Student: The target is acyl carrier protein from Streptomyces.

Its sequence: MKLEEVVSDVIQIPVGEVDDNLGPVRDARWTSLKQMQLIIALEERYGTSFSRQDVRAMKTVGAVREVLRSKGVSAA

The starting nanobody: QLQLVESGGGLVQAGGSMRLSCAASGTSSPILMGWHRQAPGKQRELVAKIVDPYTVYDDSVKGRFTISRDNTKNTVYLQMNSLKVEDTAVYYCAAWTEDDFDDPYWGQGTQVTVSS

Here is the predicted structure of the unmutated complex.
Amino acid sequence: MKLEEVVSDVIQIPVGEVDDNLGPVRDARWTSLKQMQLIIALEERYGTSFSRQDVRAMKTVGAVREVLRSKGVSAA
Amino acid sequence: QLQLVESGGGLVQAGGSMRLSCAASGTSSPILMGWHRQAPGKQRELVAKIVDPYTVYDDSVKGRFTISRDNTKNTVYLQMNSLKVEDTAVYYCAAWTEDDFDDPYWGQGTQVTVSS
Repeated sequence: MKLEEVVSDVIQIPVGEVDDNLGPVRDARWTSLKQMQLIIALEERYGTSFSRQDVRAMKTVGAVREVLRSKGVSAA
Repeated sequence: QLQLVESGGGLVQAGGSMRLSCAASGTSSPILMGWHRQAPGKQRELVAKIVDPYTVYDDSVKGRFTISRDNTKNTVYLQMNSLKVEDTAVYYCAAWTEDDFDDPYWGQGTQVTVSS
């Protein structure tokens, strides 16, 4: 499943609105609960764990993609 | 503010089962809840965590342990099946609120001892 689809499913934002600049600052639908759900969903799906530093860096979809890439995870 | 009250620990023979419970109470609502454990001489490590509908398990417990949550009671459960001696540890409930993702509330811990 592509990263945009995971974000769309978890955050409940239409996939066509999911771009690399989307994040909790830009869109109030991305609540603290949704952020936590997304983090856990990504850990579950990709079999990885995120450090405190990783989570703090995840301020947009683009930043999430970069953290996943740095862990060798293909989110295509 | 949260207080976490754990129950269900004790002594069990290898191959047996045990269920832990942790009730959260207070003025805050927990978002993420989970279980960690600390074996003698080791660091406290994640066992499982849940924010419905998503769960994460440590690899050593997958297929044997099940985490679940009753959101109406803010209570998290850990069903532990096929217990092994290496599961012996103090098990701690943890809960995270909106206020600080990095600073969870902890329970007092409950001893689980698995004898061979």

All structures and changes in binding here are computational predictions, not laboratory measurements.

Numbering each chain sequentially, what does the nanobody substitution Val51Tyr do?

Tutor: Predicted binding is much weaker. Val51, in CDR2, rests against Gln37 and Ile40 on a target helix. Tyrosine keeps both and reaches the target's Met36, while neighbouring binder residues gain contacts with Ile40 and Glu44. Added contacts don't explain a loss, but the large ring may force the loop to sit differently.

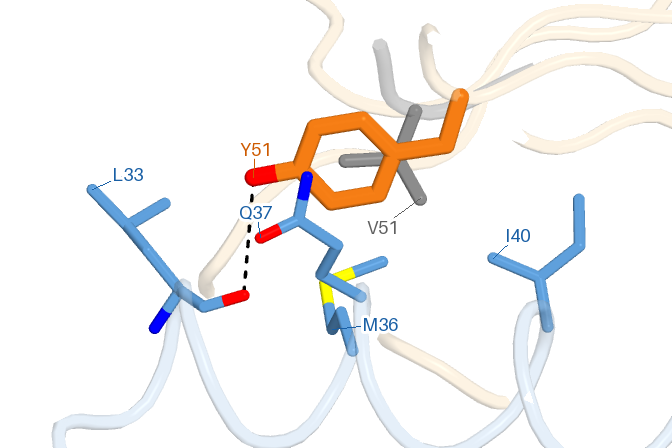
Val51Tyr, with the old side chain in gray, the new one in orange, and target residues Leu33, Met36, Gln37 and Ile40 in blue. The close-ups each come from a single predicted structure, whose polar contacts are dashed; the description keeps to bonds found in a majority of the models.

Student: What about Val51Trp + Tyr54Glu?

Tutor: This mutant comes out far behind the starting design in the prediction. Tyr54, also in CDR2, normally covers the target's Val10, Gln37, Ile40 and Ala41, a largely nonpolar patch. The mutant cannot be placed reliably on the target. Bulk at 51, charge at 54, or both could be responsible.

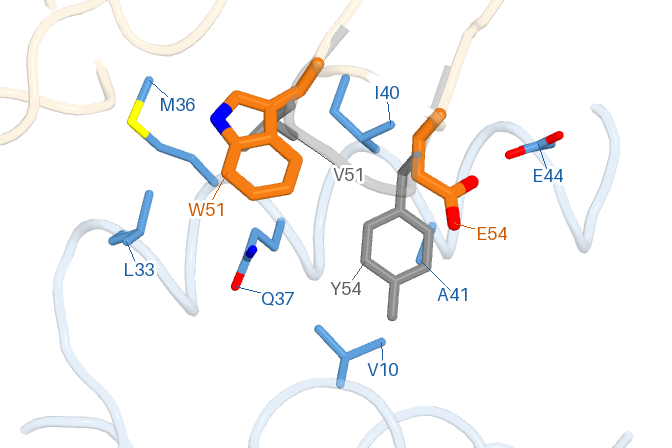
Val51Trp + Tyr54Glu, with target residues including Val10, Gln37, Ile40 and Ala41.

Student: And Phe101Trp, in CDR3?

Tutor: Predicted affinity is about the same, so the starting design remains the current lead. Phenylalanine lies against the target's Met36, Ile39 and Val55, while tryptophan keeps only Met36. Its broader ring may make up for the lost contacts.

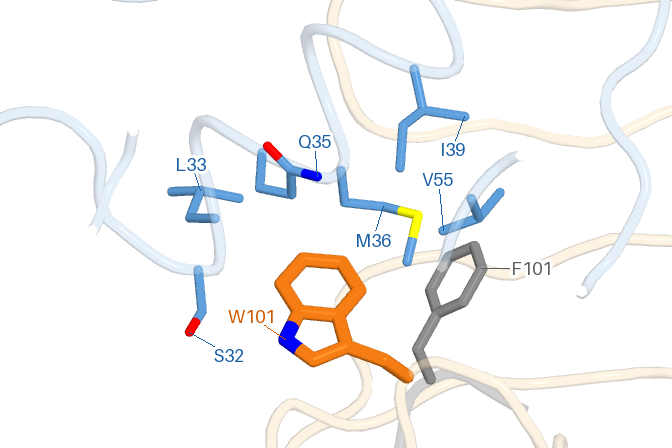
Phe101Trp, with target residues including Met36, Ile39 and Val55.

Student: How does Lys49Arg + Val51Ala fare?

Tutor: It is predicted to bind worse. In CDR2, arginine preserves lysine's contact with the target's Ile40 and its salt bridge to Glu43. Alanine still touches the target's Gln37 but loses Ile40, which the binder's Val56 now meets. Poorer packing at 51 is a plausible cause, though the arginine could also matter.

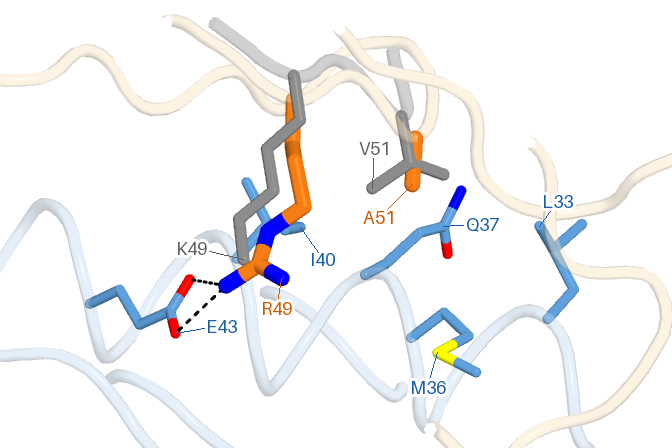
Lys49Arg + Val51Ala, with target residues including Gln37, Ile40 and Glu43.

Student: What happens with Pro53Thr?

Tutor: Predicted affinity is far lower. This CDR2 proline only grazes the target's Gln37, and threonine only grazes Glu44. Around it, however, the binder's Asp52 loses its backbone hydrogen bond to Gln37, Tyr54 loses its contact there, and Thr55 gains hydrogen bonding to Glu44. Proline's rigid ring probably holds the loop in shape.

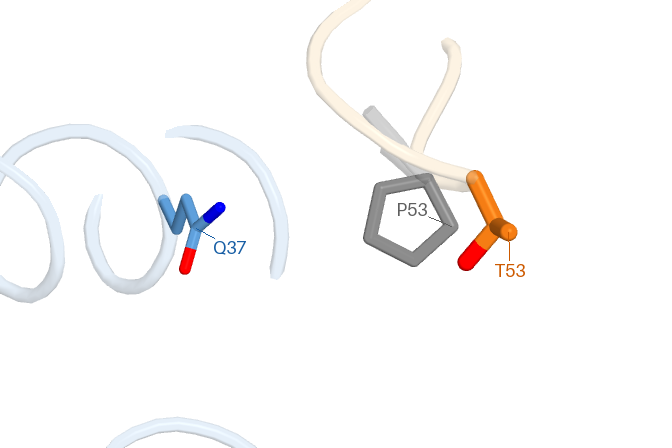
Pro53Thr, with the target's Gln37.

Student: And Tyr54Gln?

Tutor: It is predicted to bind much worse. No dependable bound arrangement emerges, so the new contacts are unknown. A flexible, polar amide is presumably a poor substitute for a ring lying over the target's Val10, Ile40 and Ala41.

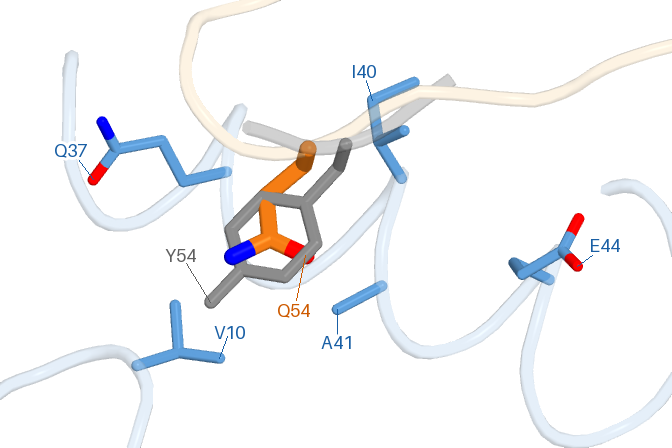
Tyr54Gln, with target residues Val10, Gln37, Ile40, Ala41 and Glu44.

Student: What does Pro53Gln + Phe101Trp give?

Tutor: Much weaker predicted binding. Tryptophan here retains the target's Met36, Ile39 and Val55, but Gln53 makes no lasting contact, and the binder's Asp52 again loses its backbone bond to the target's Gln37. Since Phe101Trp alone is neutral, replacing the proline is the likely cause.

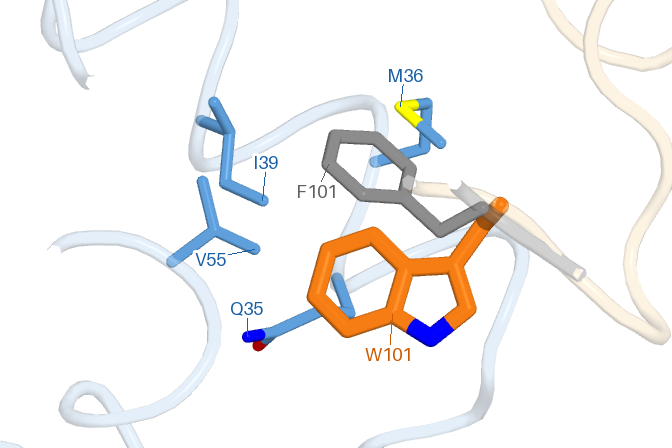
The Phe101Trp substitution, with target residues Gln35, Met36, Ile39 and Val55.

Student: How about Asp102Tyr, in CDR3?

Tutor: It comes out level with the current lead in the prediction and is not kept. Aspartate forms salt bridges with the target's Arg52 and Arg56. Tyrosine gives these up but lies against both arginines and Val55, while the binder's Asp103 pairs with Arg52, which may compensate.

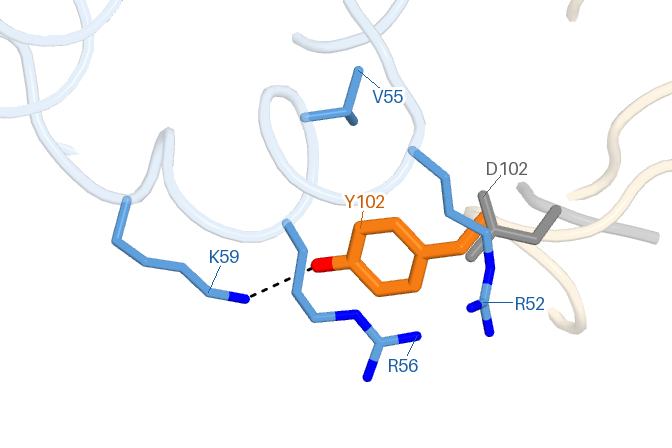
Asp102Tyr, with target residues Arg52, Val55, Arg56 and Lys59.

Student: And Tyr54Ala?

Tutor: Predicted affinity drops sharply, and the nanobody's placement becomes uncertain. A methyl group probably leaves bare much of the target patch around Val10 and Ile40 that tyrosine covers, so being nonpolar seems insufficient here.

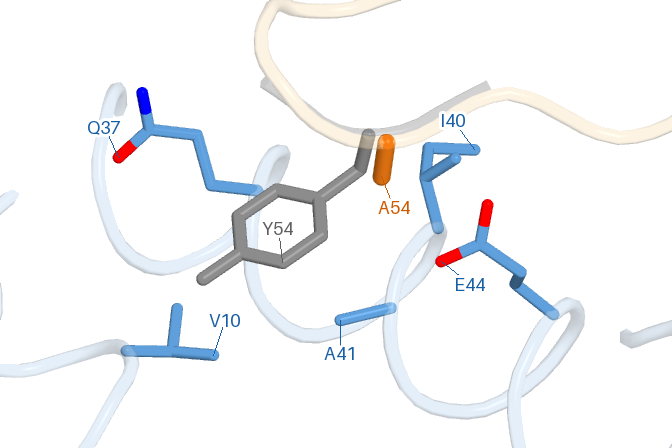
Tyr54Ala, with target residues Val10, Gln37, Ile40, Ala41 and Glu44.

Student: What about Asp102Glu?

Tutor: Predicted binding is essentially unchanged, and the current lead stays. Glutamate keeps the salt bridge to the target's Arg56 and makes a backbone hydrogen bond with Arg52, whose charge is again met by the binder's Asp103. The acidic loop appears to have several ways of engaging these arginines.

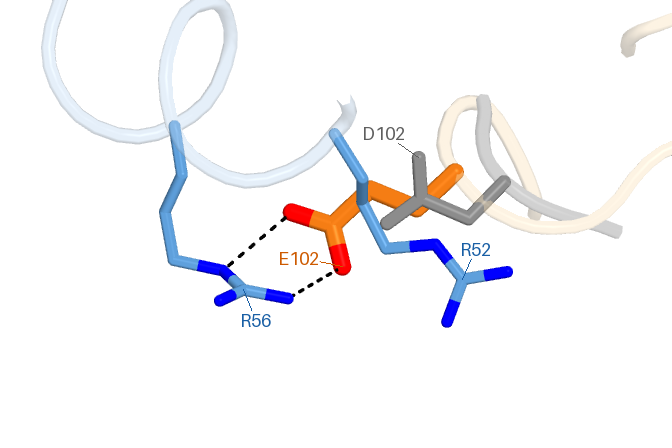
Asp102Glu, with the target's Arg52 and Arg56.

Student: What does Asp52Ser do in CDR2?

Tutor: It is predicted to bind about equally well and is not carried forward. Serine keeps the backbone hydrogen bond to the target's Gln37, which may be why the side chain matters little. Elsewhere, the binder's Glu98 gains a hydrogen bond to the target's Ser32.

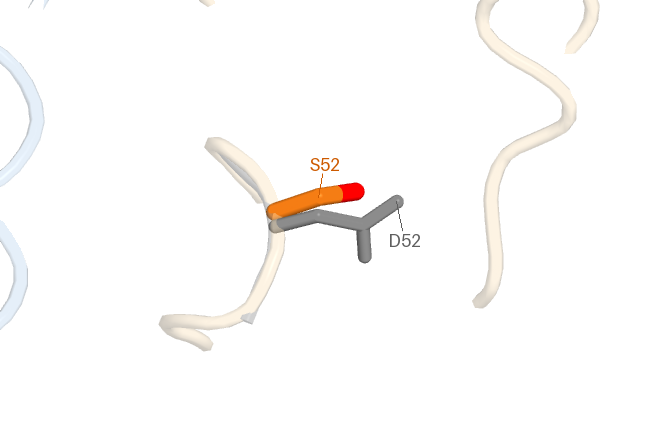
Asp52Ser, with no target residue near enough to be drawn.

Student: And Lys49Leu?

Tutor: That mutant falls far behind in the prediction, with no trustworthy bound position. Lysine offers a hydrocarbon stem to the target's Ile40 and a positive tip to Glu43. Leucine can supply only the hydrocarbon, which suggests that the salt bridge matters.

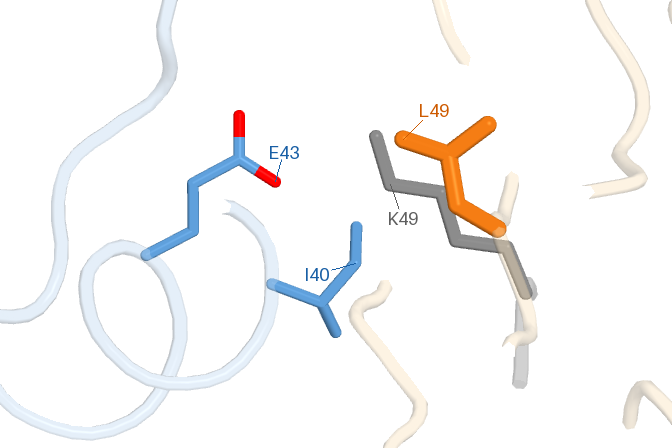
Lys49Leu, with the target's Ile40 and Glu43.

Student: How does Val51Lys fare?

Tutor: Predicted binding is far weaker, and the complex is too uncertain for its contacts to be read. Where compact valine fits against the target's Gln37 and Ile40, a long, charged side chain is probably costly to bury.

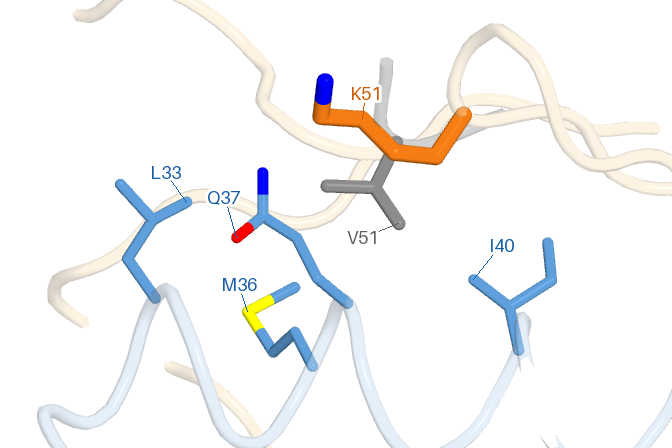
Val51Lys, with target residues Leu33, Met36, Gln37 and Ile40.

Student: What about Ile31Asn + Thr55Met?

Tutor: Predicted binding is stronger, and this mutant becomes the current lead. In CDR1, Asn31 keeps the target's Leu33 and Met36 but loses Ser32. In CDR2, Thr55 only brushes the target's Ile40 and Glu44, whereas Met55 makes a backbone hydrogen bond to Glu44. The binder's Asp99 also gains a hydrogen bond to the target's Ser32 and contact with Gln35. These bonds may explain the gain, but this mutant alone cannot assign it to either substitution.

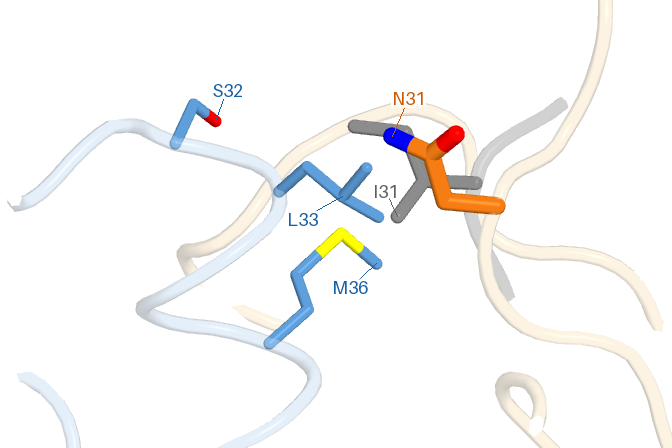
The Ile31Asn substitution, with target residues Ser32, Leu33 and Met36.

Student: And Val56Lys + Asp100Glu on that background?

Tutor: Predicted affinity is lower than the current lead's. Val56, in CDR2, sits against the target's Glu43 and Glu44. Lysine leaves Glu44, forms a salt bridge with Glu43, and hydrogen bonds to the target's Ser49 and the backbone of Thr48. In CDR3, position 100 loses its faint contact with the target's Arg52 and Val55. The binder's Leu32 also loses Met36, and Asp99 loses its Ser32 bond and Gln35 contact. Those losses may outweigh the new bonds, whichever substitution causes them.

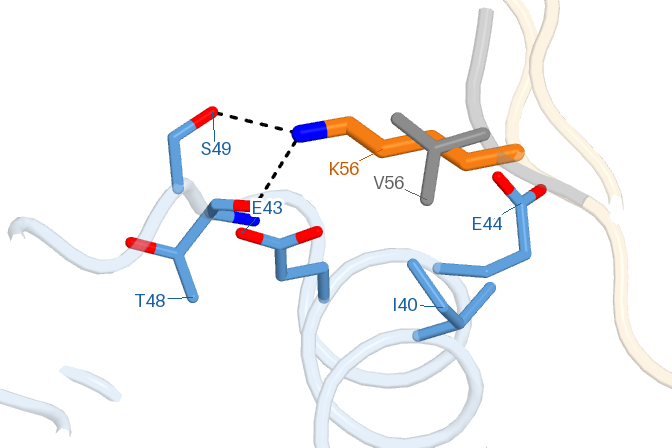
The Val56Lys substitution, with target residues including Glu43, Glu44, Thr48 and Ser49.

Student: What happens with Phe101Tyr + Asp102Ser?

Tutor: It comes out ahead in the prediction, so both substitutions join the current lead. Tyr101 keeps phenylalanine's contacts with the target's Met36, Ile39, Ile40 and Val55, adds Phe50 and Arg52, and hydrogen bonds to Glu43, presumably through its hydroxyl. Ser102 gives up the salt bridges to the target's Arg52 and Arg56, but the binder's Asp100 now pairs with Arg56. A ring with a polar tip seems to suit this site, though neither substitution is tested alone.

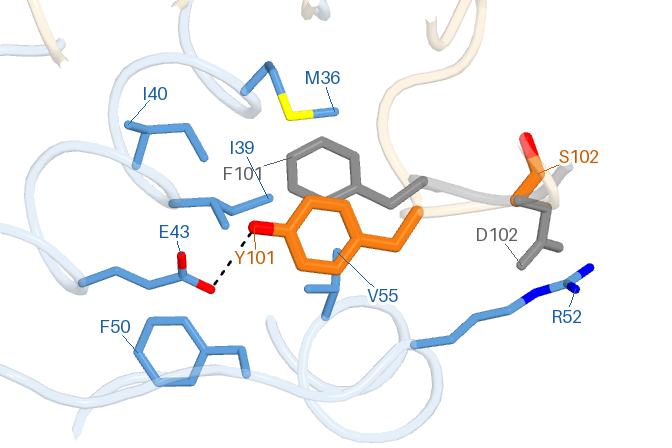
Phe101Tyr + Asp102Ser, with target residues including Met36, Ile39, Glu43, Phe50 and Arg52.

Student: How about Val56Leu + Glu98Ile?

Tutor: It is predicted to bind worse than the current lead. Leucine meets the target's Glu43 and Glu44 as valine does, and position 98 in CDR3 merely skims Met36 either way. The binder's Tyr101 loses contact with the target's Ile40, but these contacts offer no clear explanation.

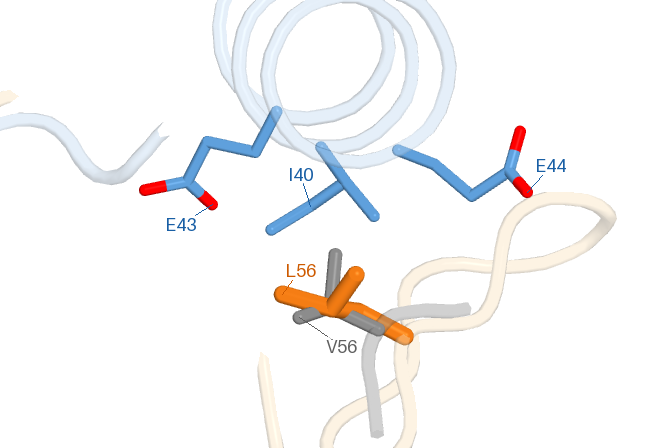
The Val56Leu substitution, with target residues Ile40, Glu43 and Glu44.

Student: And Asn31Ile?

Tutor: Predicted affinity is higher, making this the current lead. Both side chains touch the target's Leu33 and Met36, and the restored isoleucine probably suits those nonpolar partners better. That hints that Thr55Met drives the earlier paired gain, although the background differs. Tyr101 loses the target's Ile40 here too, so that contact seems dispensable.

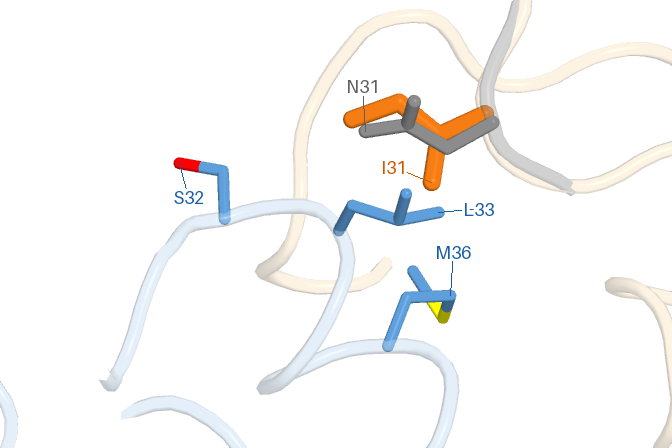
Asn31Ile, with target residues Ser32, Leu33 and Met36.

Student: What does Val51Gln + Tyr54Leu do?

Tutor: Predicted binding is much weaker, and no reliable complex emerges. The mutant puts a polar group where valine meets the target's Met36, Gln37 and Ile40, and removes the ring covering Val10 and Ala41. Either change could be responsible.

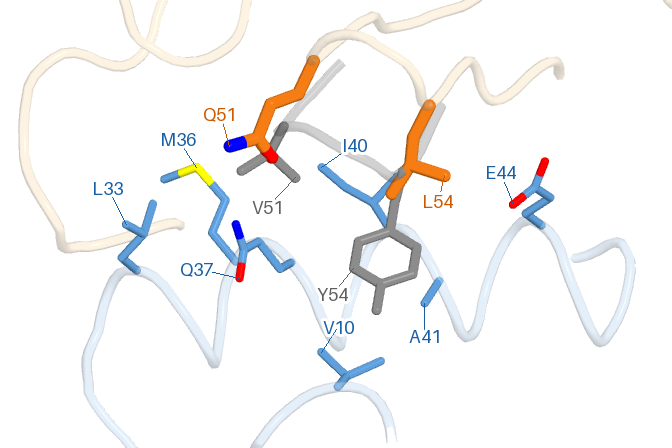
Val51Gln + Tyr54Leu, with target residues including Val10, Met36, Gln37, Ile40 and Ala41.

Student: Which design ranks highest overall?

Tutor: The one carrying Thr55Met + Phe101Tyr + Asp102Ser. It is predicted to bind far better than the start, with a confidently modelled interface.

Its sequence: QLQLVESGGGLVQAGGSMRLSCAASGTSSPILMGWHRQAPGKQRELVAKIVDPYMVYDDSVKGRFTISRDNTKNTVYLQMNSLKVEDTAVYYCAAWTEDDYSDPYWGQGTQVTVSS

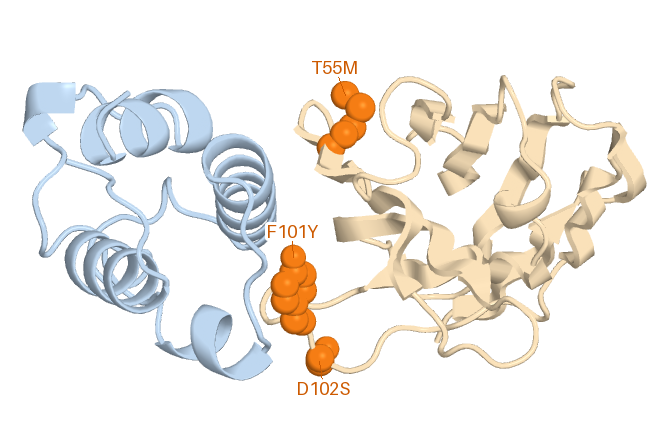
The whole final complex, with the target in pale blue, the binder in pale orange, and side chains that differ from the start as orange spheres.

Student: So what does this target want from a binder?

Tutor: The predictions favor covering the nonpolar helix face around the target's Met36 and Ile40 while pairing with nearby charges. In CDR2, that means a positive residue at 49 for the target's Glu43, compact valine at 51, proline at 53 and tyrosine's broad ring at 54. Methionine at 55 and valine at 56 are favored too, though only on evidence from paired substitutions. In CDR1, nonpolar Ile31 and Leu32 cover the same helix.

In CDR3, the predictions favor an aromatic residue at 101, with tyrosine reaching the target's Glu43 in the best design, and acidic residues near the target's Arg52 and Arg56. Binder positions 52 and 102 tolerate the substitutions tried. The changes to avoid are removing the charge at 49, adding bulk or charge at 51, replacing Pro53, and trading Tyr54 for a small or polar, nonaromatic side chain.